The target was a TfoX N-terminal domain-containing protein from Tersicoccus, possibly a single domain of it.

Target sequence: MGSGAELFERIAGDVATGPGVTRGRMFHAPDLRVHGKVFAFVGRDGRLIVKLPPERVQQVLAEGEGDLVELGGRRMREWVGLCGAASGDGAPDGAAAEGPGAGTGVERRWRAAVDDACAYVRRLHEP

Starting minibinder sequence: SEEVYKKLLEIFFLGDELDDKIEKETGISMEMNVGKLDENSYIIQMTMGEDSIIFIFNDKGKLLDSIIIPKGGKLDDLEKVKKIVEEAQ

The two are predicted to dock like this:
């Protein structure tokens, strides 16, 4: 049975080979870090949470591909949650390996977001 | 447990935002690790170079204590963290 965590693990395995990229744990959940700064993880709700420039966060929202991260009434301007394509209505994620377009689409979006987040956070914290 | 998780995420996101501002203005970089110490308390470790500061919070987000650990390194073993906290008391 597939899930957002399994997709994240595949993506993280590829991304963690990049310079300065490591894997960490946040409350027993895996995360991705560049130079020690978290840029991506999966929330308990199965969404991919990534740190992006505010304008990119707004673009993701305008495209309908994710939601703002909001905690305690405060909206995080540089964080956005990306939903999985097949998991929003209670169907098991692993019930279908989606056809090439749908499953590939979610993975492509998550990989692009992770790559963008890594580049952004690396840029923020370079010497 | 869910309320605890949400509070820890709040602290993480606010700390991340503060760290970004500080690093942008001063060039000082910190690594943050967050973990659960026990049922009712949490740890945020901030590491700068080899030195760490551990902040201990209760399940309502109130700061209970802080401990400076020179050359503490990364604390990803919860039992080692508990031992350090107990010895510092």
């Amino acid at each position: 049975m597939g899930s957002g965590a399994e997709l994240f693990e595949r993506i993280a395995g590829d991304v963690a080979t990049g310079p300065g990229v490591t894997r960490g744990r946040m409350f027993h959940a895996p995360d991705l870090r560049v130079h020690g700064k978290v840029f991506a993880f999966v929330g308990r709700d199965g969404r991919l949470i990534v740190k992006l420039p505010p304008e990119r966060v707004q673009q993701v929202l305008a495209e309908g591909e994710g939601d703002l991260v909001e905690l305690g009434g405060r909206r995080m301007r540089e964080w956005v949650g990306l939903c999985g394509a097949a998991s929003g209505d209670g169907a098991p994620d692993g019930a279908a390996a989606e056809g090439p377009g749908a499953g590939t689409g979610v993975e492509r979006r998550w990989r692009a977001a992770v790559d963008d987040a890594c580049a952004y956070v690396r840029r923020l914290h370079e010497p | 447990s869910e309320e605890v998780y949400k509070k820890l995420l709040e602290i993480f996101f606010l700390g991340d935002e503060l760290d970004d501002k500080i690093e942008k203005e001063t060039g000082i970089s910190m690594e943050m690790n967050v973990g659960k110490l026990d049922e009712n308390s949490y740890i945020i470790q901030m590491t700068m170079g080899e030195d760490s500061i551990i902040f201990i919070f209760n399940d309502k987000g109130k700061l209970l204590d802080s401990i400076i650990i020179p050359k503490g390194g990364k604390l990803d073993d919860l039992e080692k963290v508990k031992k350090i906290v107990e010895e510092a008391q």

All structures and binding effects described here were predicted by computation, and none was measured.

The first design carried Y5V. Binder Tyr5, in the first helix, lay against target Phe27 and Arg44 and hydrogen-bonded to the Arg44 backbone. The design came out behind the starting sequence in the prediction. No reliable binding pose was found, possibly because valine has neither the reach of the ring nor its hydroxyl.

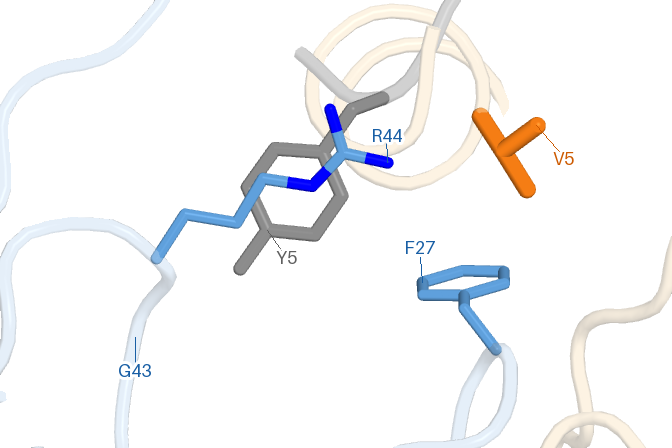
Y5V overlaid on the earlier pose, with the old side chain in gray, the new one in orange, and target Phe27, Gly43 and Arg44 in blue. Each close-up shows one of several predicted models, with close polar atoms joined by dashes; a bond that most other predictions lack is treated as absent in the text.

G61K changed a binder loop glycine that had no consistent contact with the target. This design was predicted to bind far better and became the parent sequence. Lys61 sat near the like-charged target Arg74, while binder Leu14 lost its contact with Arg74 and binder Ser29 its hydrogen bond to target Lys37. These changes did not explain the gain.

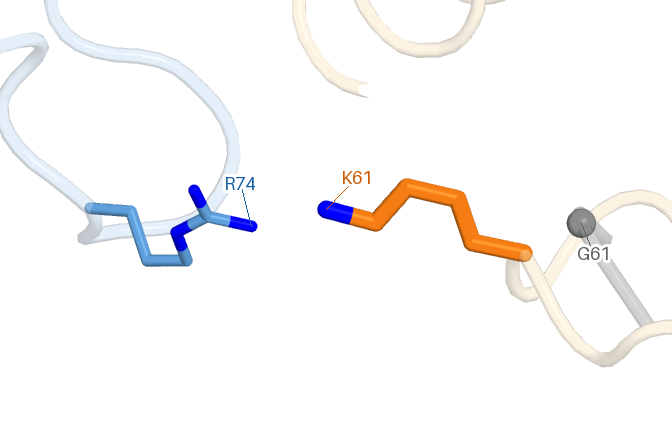
G61K near target Arg74, with the earlier binder overlaid on the new pose.

F12Q replaced a first-helix phenylalanine that rested on target Met26, Val38 and Trp79. The design scored far below the parent sequence and could not be placed on the target with confidence. A polar amide was probably a poor partner for this hydrophobic patch, and it lacked the broad face of the ring.

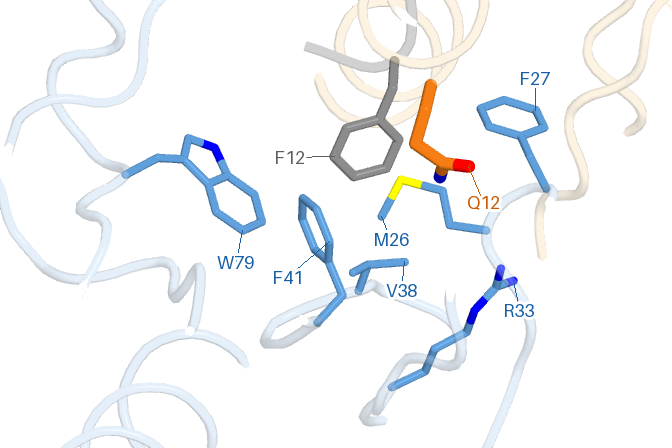
F12Q with target Met26, Phe27, Arg33, Val38, Phe41 and Trp79.

E2K reversed the charge of binder Glu2, which formed a salt bridge with target Arg44 from the start of the first helix. Predicted binding was much worse, and the pose was uncertain. The substitution likely turned an attraction to the arginine into repulsion.

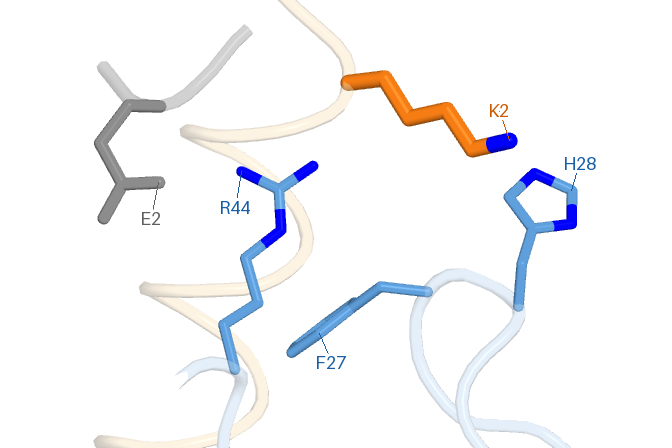
E2K overlaid on the earlier pose, with target Phe27, His28 and Arg44.

In the L9R design, arginine took the place of a first-helix leucine nestled against target Phe27, Phe41 and Leu71. It came out far behind in the prediction, with no dependable pose. Burying a long, charged side chain among these nonpolar residues would be expected to cost hydration without supplying a counter-charge.

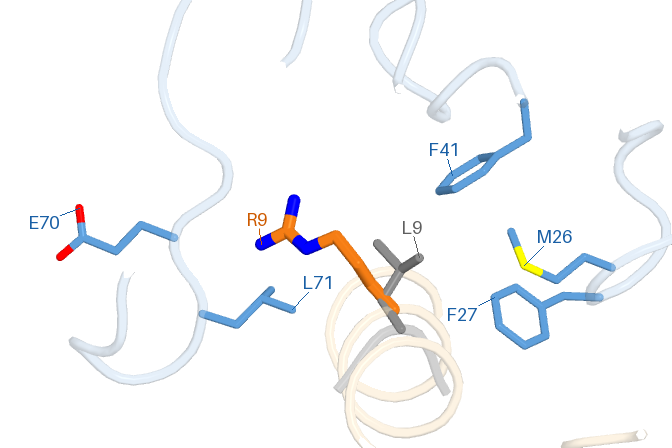
L9R overlaid on the earlier pose, with target Met26, Phe27, Phe41, Glu70 and Leu71.

One helical turn along, binder Phe13 contacted target Val69, Leu71, Met76 and Trp79. The F13D design scored far below the parent sequence. Its placement was unresolved, plausibly because a short carboxylate could neither fill this hydrophobic site nor stay hydrated within it.

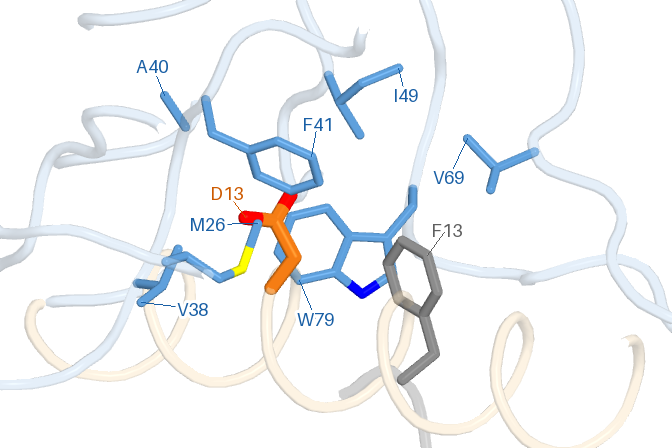
F13D overlaid on the earlier pose, with target Met26, Val38, Ala40, Phe41, Ile49, Val69 and Trp79.

S29Q lengthened a binder loop residue that only grazed target Lys37 in the parent sequence. The design was predicted to bind worse. Gln29 nevertheless formed a hydrogen bond to the backbone of target His125, so the contacts did not account for the loss. An added hydrogen bond was no guarantee of a better prediction.

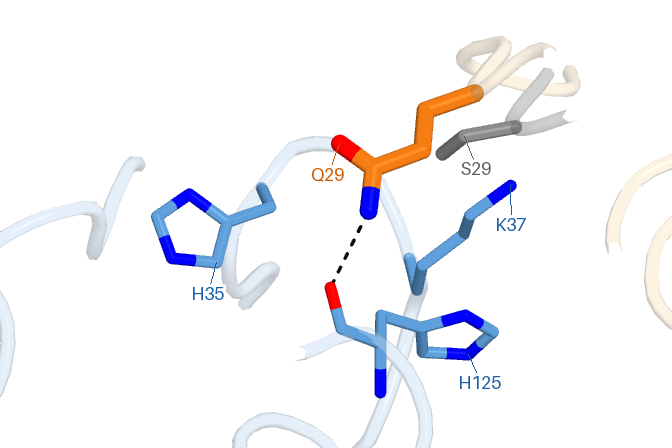
S29Q with target His35, Lys37 and His125.

F12M returned to the binder ring that sat on target Met26, Val38 and Trp79, this time with a nonpolar replacement. The design fell far behind in the prediction and yielded no trustworthy pose. Since glutamine and methionine had fared alike, hydrophobicity alone seemed insufficient, and the site probably favored the flat, rigid shape of phenylalanine.

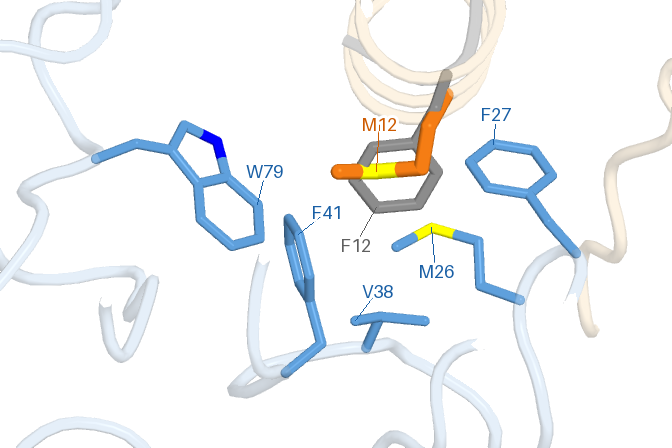
F12M with target Met26, Phe27, Val38, Phe41 and Trp79.

Y5Q+F13V replaced two aromatic residues of the first helix together. Binder Tyr5 had engaged target Phe27 and Arg44, and binder Phe13 had covered target Val69, Leu71, Met76 and Trp79. The pair scored far below the parent sequence. In a shifted pose, Gln5 only brushed Phe27, and Val13 retained just Leu71 and Met76. Binder Glu17 also lost its salt bridge to target Arg74, and binder Lys61 was no longer near that arginine. Reduced packing was a likely cause, although the loss could not be apportioned between the substitutions.

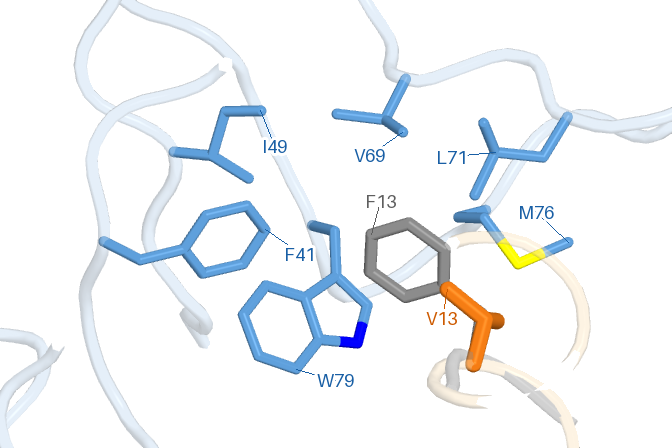
The F13V substitution with target Phe41, Ile49, Val69, Leu71, Met76 and Trp79.

M30D altered a binder loop methionine whose backbone hydrogen-bonded to target Lys37. The design was predicted to bind far worse, and no reliable pose emerged. Aspartate has the same backbone groups, so the contact alone did not explain this result. The methionine side chain may have helped hold the loop in shape.

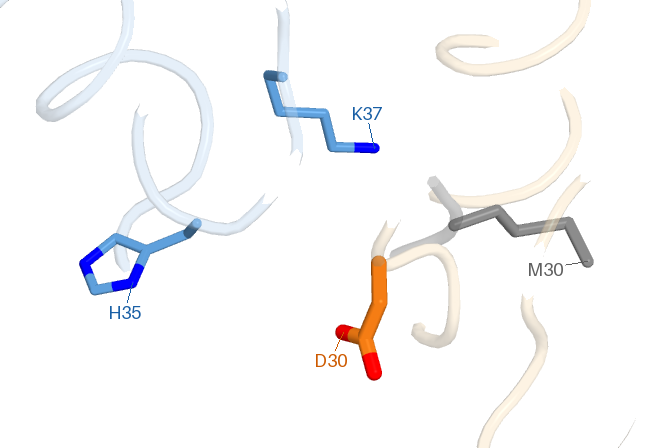
M30D with target His35 and Lys37.

L9H placed an imidazole where binder Leu9 met target Phe27, Phe41 and Leu71. This design came out far behind the parent sequence in the prediction and had no well-defined placement. Together with L9R, it suggested that the site disfavored polar side chains, even a ring that is usually uncharged.

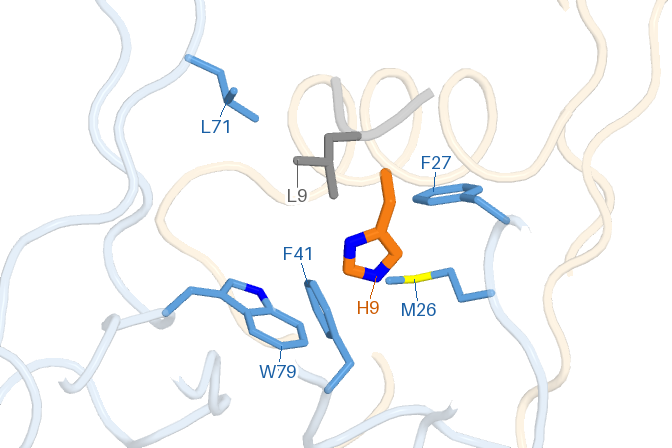
L9H overlaid on the earlier pose, with target Met26, Phe27, Phe41, Leu71 and Trp79.

S1D+L75K combined substitutions at the binder's N-terminus, where Ser1 made only marginal contact with target Arg44, and in its second helix, where Leu75 had no stable target contact. The design scored above the parent sequence and replaced it, so both substitutions were carried forward with G61K. Asp1 still only skimmed Arg44, and Lys75 made no lasting contact. An acid near the arginine or a more polar binder surface might have helped, but the contacts gave no clear explanation and neither substitution was tested alone.

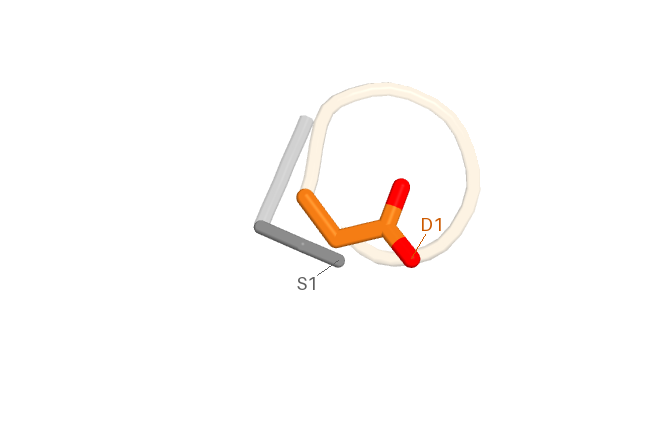
The S1D substitution, with no target residue close enough to be drawn.

F13Y added a hydroxyl to the binder ring that lay against target Val69, Leu71, Met76 and Trp79. Predicted binding was worse than for the parent sequence. Tyr13 kept the same partners, which suggested that the ring still fitted but its hydroxyl was unwelcome in nonpolar surroundings. That reading agreed with the larger loss for aspartate, which was both charged and too short.

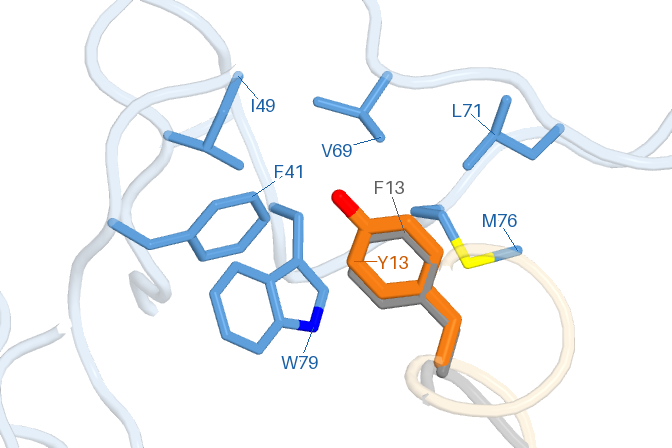
F13Y with target Phe41, Ile49, Val69, Leu71, Met76 and Trp79.

E2D shortened the binder acid that paired with target Arg44. The design scored about level with the parent sequence and was not adopted. Asp2 preserved the salt bridge. Set against E2K, this indicated that charge probably mattered more than length at this position.

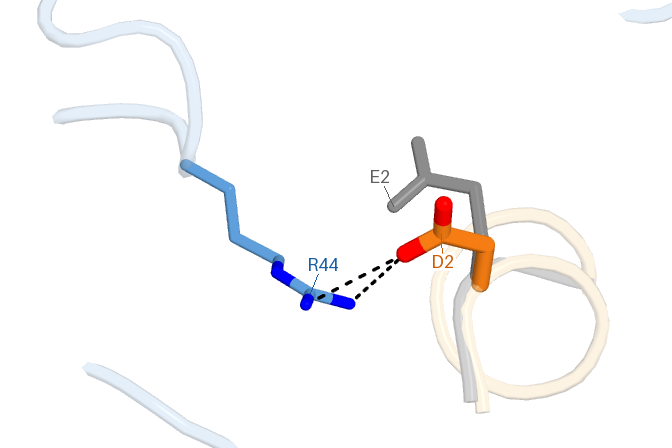
E2D with target Arg44.

L37K changed a leucine in the binder's first strand that had no persistent contact with the target. The design came out ahead in the prediction and became the parent sequence. The new binder Lys37 likewise formed no regular contact, leaving the gain unexplained by the interface. An effect on the binder's own surface or fold was possible.

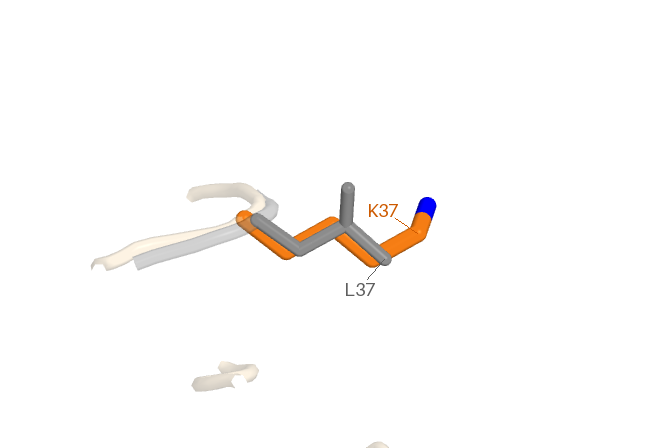
L37K, with no target residue close enough to be drawn.

E31D shortened another residue of that strand, binder Glu31, which formed a salt bridge with target Arg33 and lay against target Gly36. The design was predicted to bind worse than the parent sequence. Asp31 lost the salt bridge and made only glancing contact with target His35 and Gly36. Unlike position 2, this site appeared to need the extra methylene of glutamate to reach its partner.

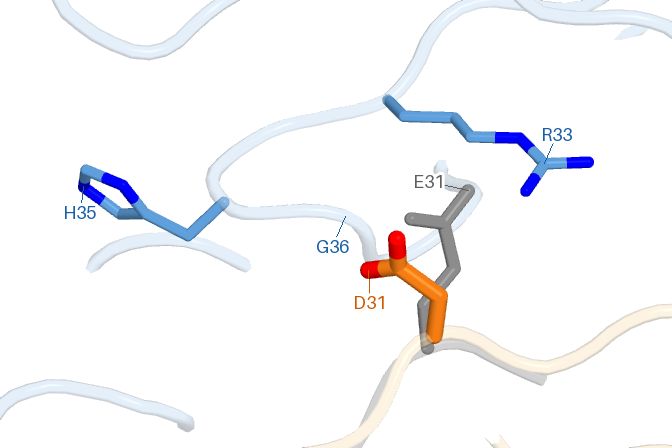
E31D with target Arg33, His35 and Gly36.

E17S removed the charge of binder Glu17, the first-helix residue salt-bridged to target Arg74. It scored below the parent sequence. Ser17 had no sustained target contact, and loss of the ion pair was the likely reason.

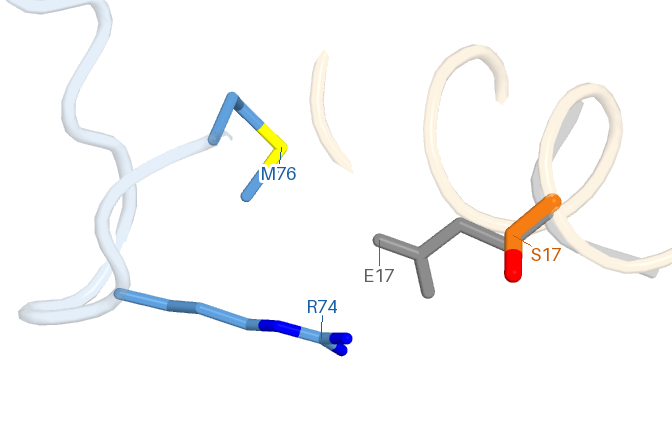
E17S with target Arg74 and Met76.

The best design overall carried S1D+L37K+G61K+L75K. It was predicted to bind far better than the starting sequence, and its interface was modelled with confidence. In this model, binder Asp1 also made a backbone hydrogen bond to target Arg44.

Final sequence: DEEVYKKLLEIFFLGDELDDKIEKETGISMEMNVGKKDENSYIIQMTMGEDSIIFIFNDKKKLLDSIIIPKGGKKDDLEKVKKIVEEAQ

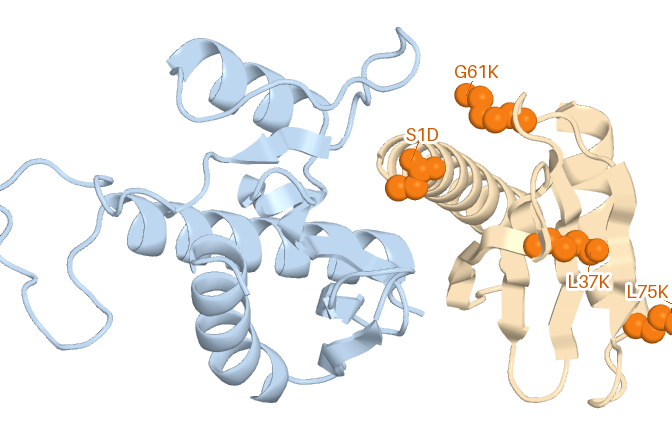
The final complex, with the target in pale blue, the binder in pale orange and the side chains that differ from the start as orange spheres.

The predictions favored a binder whose first helix presented large, mostly nonpolar side chains to the target's hydrophobic surface. These were Tyr5 against target Phe27 and Arg44, Leu9 against Phe27, Phe41 and Leu71, Phe12 against Met26, Val38 and Trp79, and Phe13 against Val69, Leu71, Met76 and Trp79. Around this core, they favored binder acids facing target arginines: glutamate or aspartate at position 2 for Arg44, glutamate at 17 for Arg74, and the full length of glutamate at 31 for Arg33. Binder Asp16 and Asp20 paired with target Lys51, and Asp19 and Glu23 with target Lys37, although these positions were not varied. In the binder loop beside target Lys37, Ser29 and Met30 were preferred to the alternatives tried.

The changes to avoid, according to the predictions, were polar or charged groups at binder positions 9, 12 and 13, smaller or more flexible replacements for the aromatic rings, and a positive charge at position 2. Every design that improved the prediction left the core intact and altered residues with little or no target contact, for reasons the contacts did not establish.